# Mutating a nanobody against a Thermoprotei transcriptional repressor

The target is a transcriptional repressor from Thermoprotei, possibly one domain of it: MEQSEYKKIIDVLKRKGHKITPQRLEIIRVILTERYKHPSLDEILNKVRQRVETVSFSTLYSTIMMLEELNMLKTFEHGGRMRVEADTSPHINIIDTETGKVIDLYDEKLIKEIINKIRSKIGKDVNKLMVNVIVY

The starting nanobody, numbered sequentially like the target: QVQLVESGGGLVQAGGSLRLSCAASGSTISSYLLGWYRQAPGKQRDFLAVISSSGKPYYADSVKGRFTISRDNAKNTAYLQMNSLKVEDTAVYYCAAMSPSTGEPDYWGQGTQVTVSS

Co-folded model of the target and the binder:
């Protein structure tokens, strides 16, 4: 459930010595609530400000970068915007360039096959690999 | 404690370019997020750009494609390359250093004036 993931993230931040502020709590809540929409940083900020009006962009950006460094989310560029992928379960993002929609494909066998082939060609740690498929 | 000093401001004609520097002293800034802001007379301070400790940049829409933020941790310095300047870019430009633990600016520079003439 999202609430248990929320607590897990907060516990990790505490163990790493990061401050737990109302601003960061709301940022994390919005990221988890909106994760299947792959929101841009601007969209996250707008949502966060609905409940914590004073959140600055710098607070949002630093929180996003901190969570990415901890491997709790990934960022990617789409449509000239930095977007957040907070679903860390294995999947492929399919970006439909006509509609701008992002569709998640969950197929564990296919994903393992793709990752193994990519790993053999680039020799990189698959735990840090993000695969986006762009459909024209 | 960190002290930040901006330089590189001045008068430039519209369409021109300037490069701003932000030199840090007192301690290293390698672990800080670095940002650039500006403030025109009578207006609030506007966010322009930020760069993470690992060099990942993010830009406000108003400057995307025209401004480039960078950092050189060995020189303890951040930069803002400003191209295709417009009269509307006239402002005092500030750099800021933000601790990742707080997520808010801990230190600000004194500012450097940029004036873009038509």
């Amino acid at each position: 459930m999202e609430q248990s993931e929320y607590k897990k993230i907060i516990d990790v931040l505490k163990r790493k010595g990061h401050k737990i502020t109302p601003q960061r709590l709301e940022i994390i809540r919005v990221i988890l609530t909106e994760r299947y929409k792959h929101p841009s940083l601007d969209e996250i900020l707008n949502k966060v400000r609905q409940r914590v009006e004073t959140v600055s962009f710098s607070t949002l950006y630093s929180t996003i970068m901190m969570l990415e460094e901890l491997n709790m989310l990934k960022t990617f560029e789409h449509g000239g915007r930095m977007r957040v992928e907070a679903d860390t379960s294995p999947h492929i993002n399919i970006i439909d360039t006509e509609t701008g929609k992002v569709i998640d494909l969950y197929d564990e066998k296919l994903i393992k096959e793709i990752i193994n082939k990519i790993r053999s060609k680039i020799g990189k740690d698959v735990n840090k690999l993000m695969v986006n498929v762009i459909v024209y | 404690q960190v002290q930040l000093v901006e330089s590189g401001g001045g008068l430039v004609q519209a369409g021109g370019s300037l490069r701003l520097s932000c030199a840090a002293s007192g301690s290293t800034i390698s672990s800080y997020l670095l940002g650039w802001y500006r403030q025109a007379p009578g207006k609030q301070r506007d966010f322009l750009a930020v760069i993470s400790s690992s060099g990942k940049p993010y830009y406000a829409d108003s400057v995307k494609g025209r401004f480039t933020i960078s950092r050189d941790n060995a020189k303890n310095t951040a930069y803002l390359q400003m191209n295709s300047l417009k009269v509307e870019d006239t402002a005092v430009y500030y750099c800021a250093a933000m601790s990742p633990s707080t997520g808010e600016p801990d230190y600000w520079g004194q500012g450097t004036q940029v004036t873009v003439s038509s």

All structures and binding effects described here were computed rather than measured.

## 1. P57->M

Binder P57, in CDR2, only grazed target Y61 and M82. The P57->M substitution reduced predicted affinity for the target. The mutant had no reliable modelled pose, so its contacts were unknown. Proline's rigid ring may have helped shape the loop.

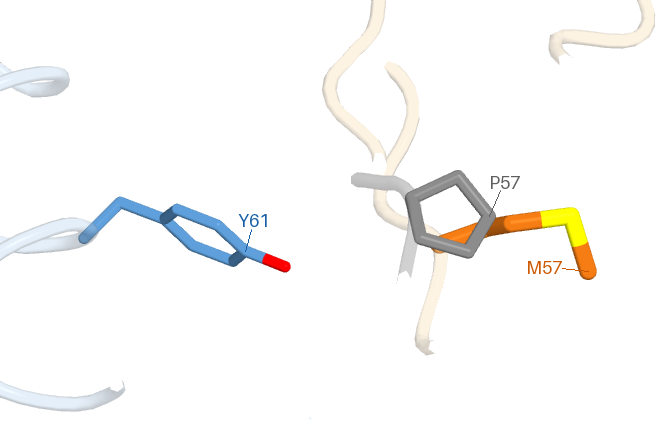
P57->M near target Y61, with the old side chain gray, the new one orange and target residues blue. Here and below, any dashes link polar atoms that lie close in one sampled model; the text follows the consensus of the predictions, so the two can differ.

## 2. P57->R, T102->K, G103->D

Alongside P57, two CDR3 residues changed: T102 brushed target K19 and R24, and the G103 backbone hydrogen-bonded to target T59. With these mutations, the binder was expected to bind less strongly. No dependable pose emerged. A lysine near two positive target residues may have been unfavorable, but its effect was not isolated.

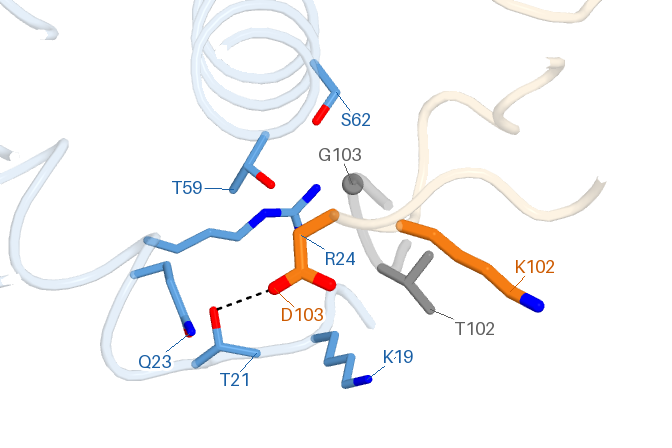
G103->D and T102->K near target K19, R24, T59 and S62.

## 3. V50->Y, K56->S, Y58->N

In CDR2, V50 lay against target Y61. K56 touched target M65 and M82, formed a salt bridge with E68, and hydrogen-bonded to T75 and, through backbone, to Y61. Binder Y58 rested on target L41, F57, Y61 and M82 and hydrogen-bonded to D42.

This mutant was a worse predicted binder than the parent sequence, and its placement was uncertain. Two small polar side chains probably could not replace the lost charge and hydrophobic surface.

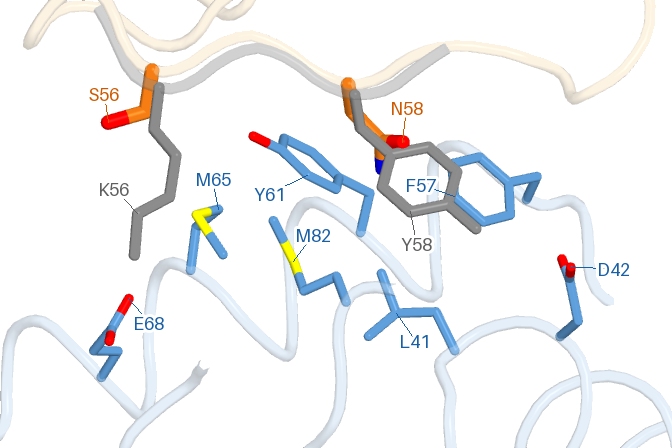
Y58->N and K56->S, overlaid on the parent's pose, near target L41, D42, F57, Y61 and E68.

## 4. V50->I, P100->K, E104->D

V50 contacted target Y61, while in CDR3, P100 made a backbone hydrogen bond to target R24 and E104 barely reached target T59. I'd call this mutant a big winner for predicted binding, and it became the parent sequence.

I50 touched target S58 as well as Y61, K100 kept the R24 bond and added a salt bridge with target E69, and D104 hydrogen-bonded to target T59. Binder G103 switched its backbone bond from target T59 to S58, and S101 lost one to target K19. Fuller packing and the new polar contacts could each have helped.

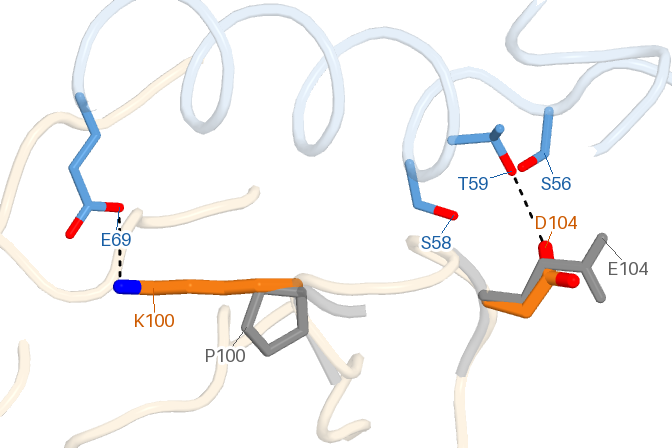
P100->K and E104->D near target S58, T59 and E69.

## 5. Y58->W

Binder Y58 covered target L41, F57, Y61 and M82 and hydrogen-bonded to D42. The Y58->W substitution enhanced predicted affinity and was carried forward.

W58 lay against target L41, D42, F57, L60 and Y61, keeping the D42 hydrogen bond but not the M82 contact. Binder S52 gained packing and a backbone bond with target Y61, while K100 and T102 lost contacts with target R24 and K19, respectively. The larger indole probably filled this mostly hydrophobic patch better while still offering a hydrogen-bond donor.

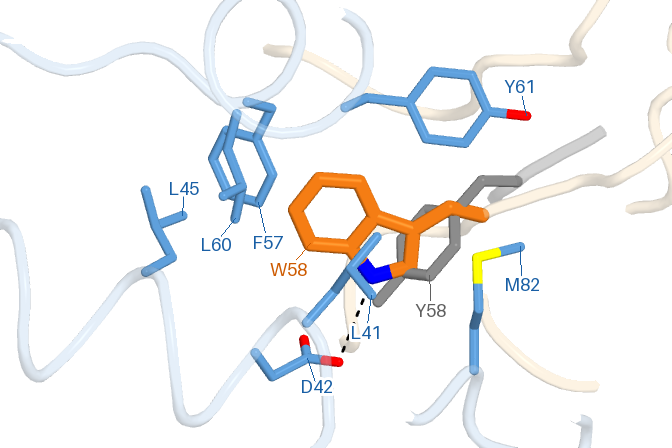
Y58->W among target L41, D42, F57, L60, Y61 and M82.

## 6. K56->L, S99->R, S101->I

K56 engaged target Y61, M65, E68 and T75. In CDR3, S99 skimmed target S62, and S101 made a backbone hydrogen bond to target R24. Mutated this way, the binder was predicted to bind far less strongly. It could not be placed with confidence. Leucine cannot form a salt bridge, and the bulkier CDR3 residues may also have crowded the interface.

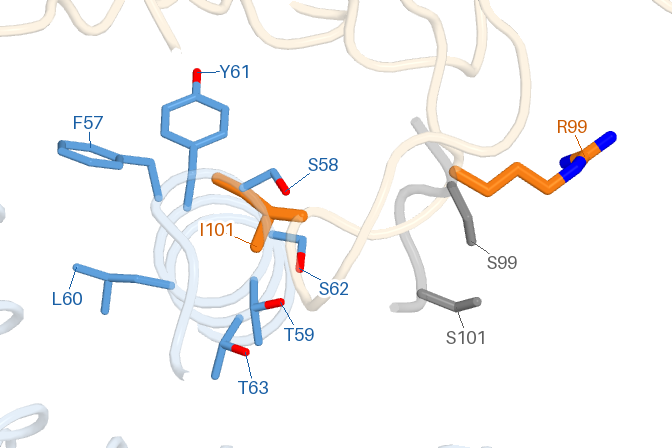
S101->I and S99->R, overlaid on the parent's pose, near target S58, T59, Y61 and S62.

## 7. Y59->G, S101->E, G103->L

Binder Y59, in CDR2, lightly touched target D42. S101 bonded to target R24, and G103 made backbone hydrogen bonds to target S58 and S62. The mutant was a much worse predicted binder than the parent sequence, with no trustworthy pose. One possibility is that leucine denied CDR3 the close approach to the target helix that glycine allowed.

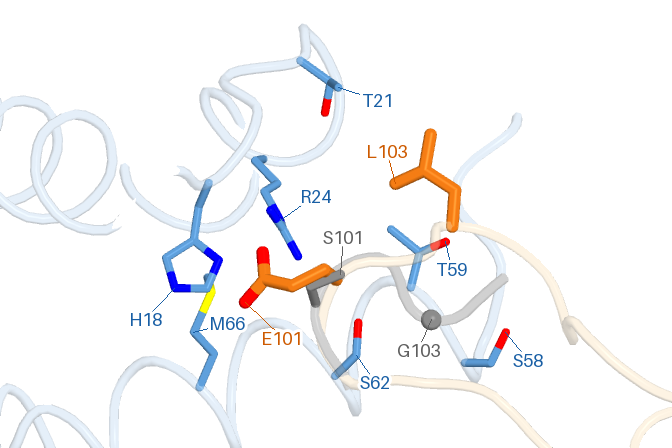
G103->L and S101->E, overlaid on the parent's pose, near target R24, S58 and S62.

## 8. I50->Y, K100->R, S101->G

I50 sat against target S58 and Y61, K100 paired with target E69, and S101 bonded to target R24. I'd call this combination a heavy loser for predicted binding. Its binding mode was unresolved. Arginine preserved the charge, so suspicion fell more on a loosened loop or on tyrosine's bulk at position 50, also present in mutant 3.

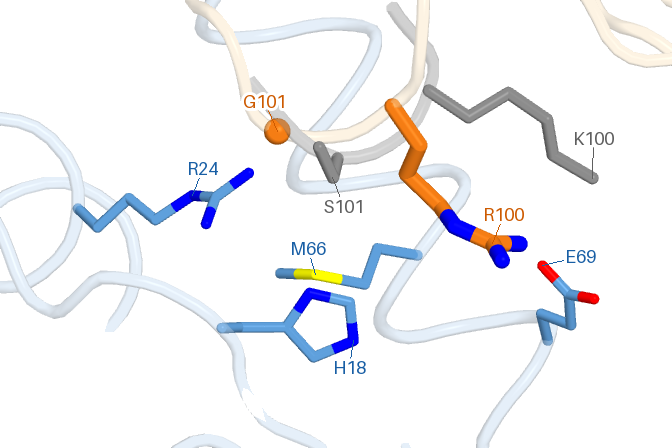
K100->R and S101->G, overlaid on the parent's pose, near target R24 and E69.

## 9. S52->T, W58->Y, K100->P

S52, in CDR2, touched target Y61 and M65, with a backbone bond to Y61. W58 filled the patch around target L60, and K100 paired with target E69. These substitutions sharply reduced predicted affinity.

T52 kept its packing but lost the bond. Y58 regained target M82 but lost L60 and D42, and P100 traded the salt bridge for a backbone bond to target R24. CDR3 also gained contacts with target K19 and T59 and lost one with S62. Undoing mutant 5's gain probably explained part of the drop.

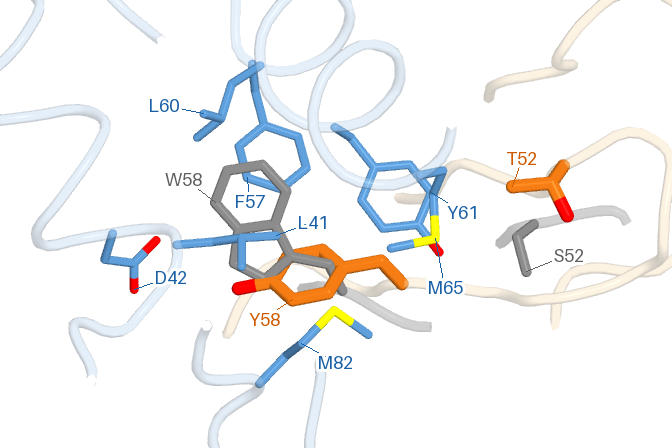
W58->Y and S52->T near target D42, F57, L60, Y61 and M65.

## 10. I50->V, W58->Y, T102->R

I50 and W58 both leaned on target Y61 and its neighbors, and T102 made a backbone hydrogen bond to target S62. With these changes, the binder was expected to bind much less strongly. No convincing pose was found. Shrinking two packing residues likely cost contact, though the arginine may have contributed too.

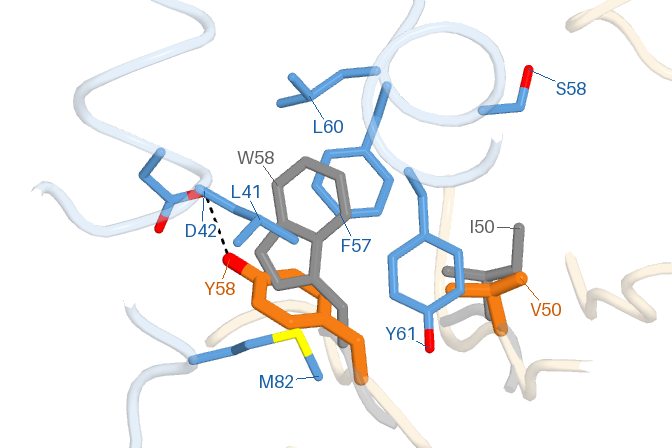
W58->Y and I50->V near target F57, S58, L60 and Y61.

## 11. S31->T

S31, in CDR1, had no lasting contact with the target. The mutant was about as good a predicted binder as the parent sequence, which was retained. T31 made no lasting contact either, so the added methyl group probably had little to act on.

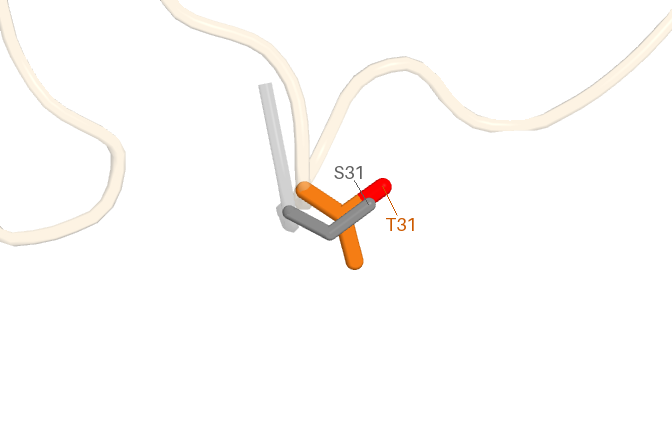
S31->T, with no target residue close enough to draw.

## 12. W58->F

W58 contacted target L41, F57, L60 and Y61 and hydrogen-bonded to D42. I'd call W58->F a major loser for predicted binding.

F58 touched target L41, F57, Y61 and M82 but lost L60 and D42, although binder K100 recovered its backbone bond to target R24. This single mutation suggested that an aromatic ring was not enough: tryptophan's reach and its NH donor probably both mattered.

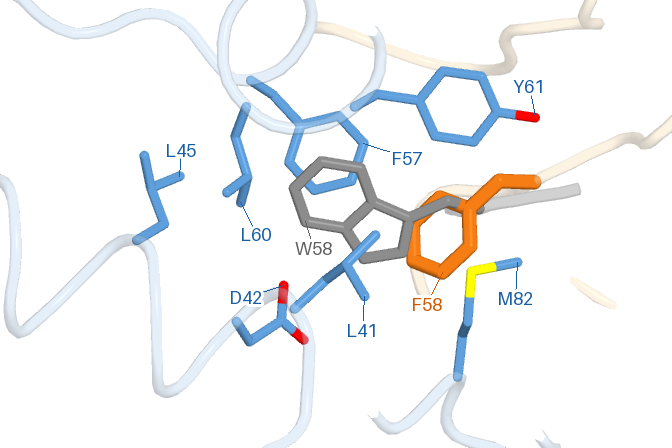
W58->F among target L41, D42, F57, L60, Y61 and M82.

## 13. L33->I

L33, in CDR1, rested on target Y61 and S62. The L33->I substitution lowered predicted affinity. I33 touched the same residues, while binder G103 and D104 gained hydrogen bonds to target T59 and G103 lost its bond to S62. These contacts did not clearly explain the result, though branching nearer the backbone may have altered the fit.

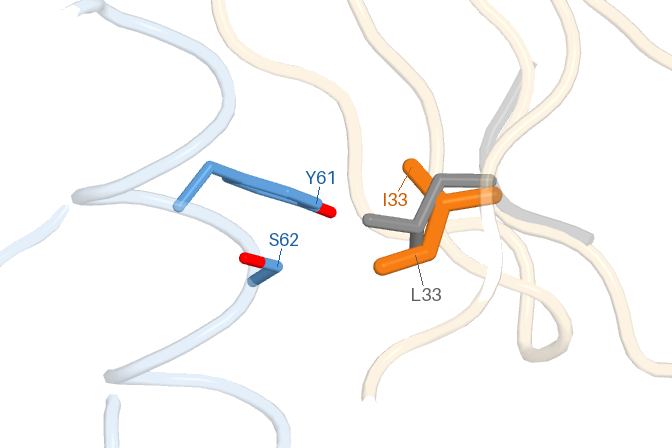
L33->I beside target Y61 and S62.

## 14. P57->E, S101->W, T102->A

Binder P57 grazed target Y61 and M82, while S101 and T102 made backbone hydrogen bonds to target R24 and S62, respectively. So mutated, the binder was predicted to bind far less strongly. Its pose was too uncertain to interpret. Losing proline had been costly alone, and a bulky tryptophan may have disturbed CDR3 as well.

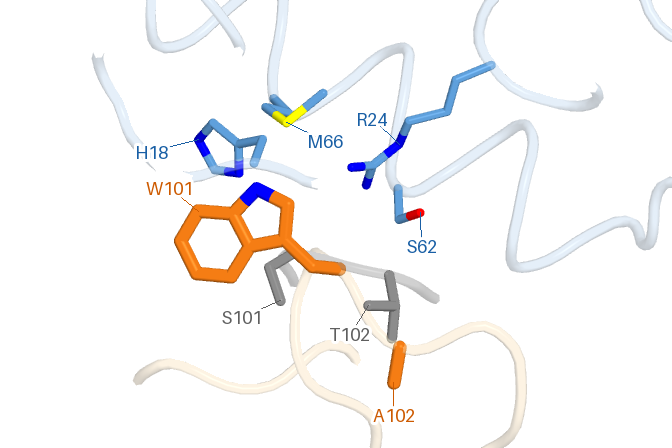
S101->W and T102->A, overlaid on the parent's pose, near target H18, R24, S62 and M66.

## 15. L34->M, M98->I, P105->I

L34 in CDR1 and P105 in CDR3 made no persistent target contact, and M98 in CDR3 just reached target S58. The mutant was a better predicted binder than the parent sequence and replaced it.

I98 settled against target S58, while M34 and I105 stayed clear of the target. The firmer contact was a plausible cause, but the other two mutations could have helped by shaping the loops.

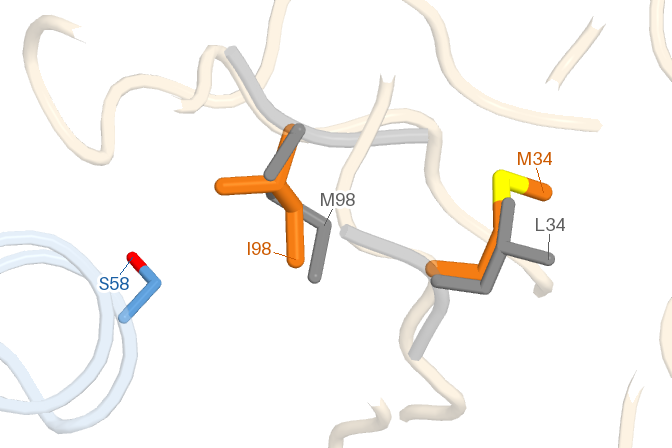
M98->I and L34->M, with target S58.

## What the target wants from a binder

Mutant 15 was the best design, with a confidently modelled interface and far better predicted binding than the start. It carried L34->M, V50->I, Y58->W, M98->I, P100->K, E104->D and P105->I.

Final sequence: QVQLVESGGGLVQAGGSLRLSCAASGSTISSYLMGWYRQAPGKQRDFLAIISSSGKPWYADSVKGRFTISRDNAKNTAYLQMNSLKVEDTAVYYCAAISKSTGDIDYWGQGTQVTVSS

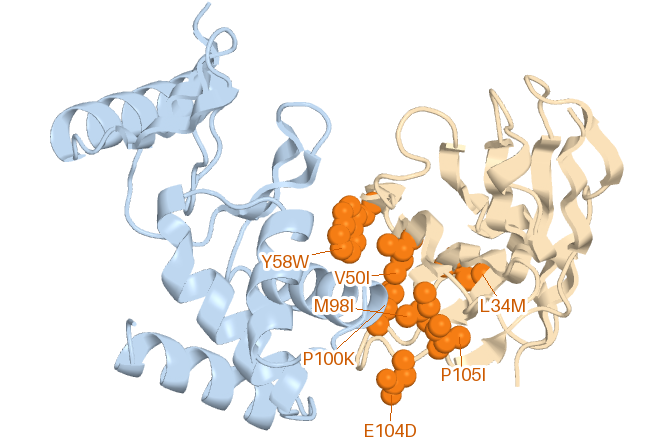
The whole final complex, with the target pale blue, the binder pale orange and mutated side chains as orange spheres.

The predictions favored close, largely hydrophobic packing on the target helix bearing F57, S58 and Y61. The clearest preference was tryptophan at binder position 58, reaching target L60 and hydrogen-bonding to D42. Leucine was preferred to isoleucine at 33. Binder F47, I50, S52 and I98 completed the packing, though none was tested alone.

Around this core, the favored designs kept lysine at 56 for target E68 and T75, while framework D61 and K64 ended up paired with target R81 and D42, respectively. They also kept small S101 and G103, making backbone bonds to the target (R24, and S58 and S62, respectively). The salt bridge from binder K100 was absent from the final model, so its value remained uncertain.

The predictions argued against smaller rings at binder position 58 and against replacing P57. Less certainly, because these mutations came in groups, they disfavored tyrosine at 50, loss of the charge at 56, and bulky or charged residues at 101 to 103.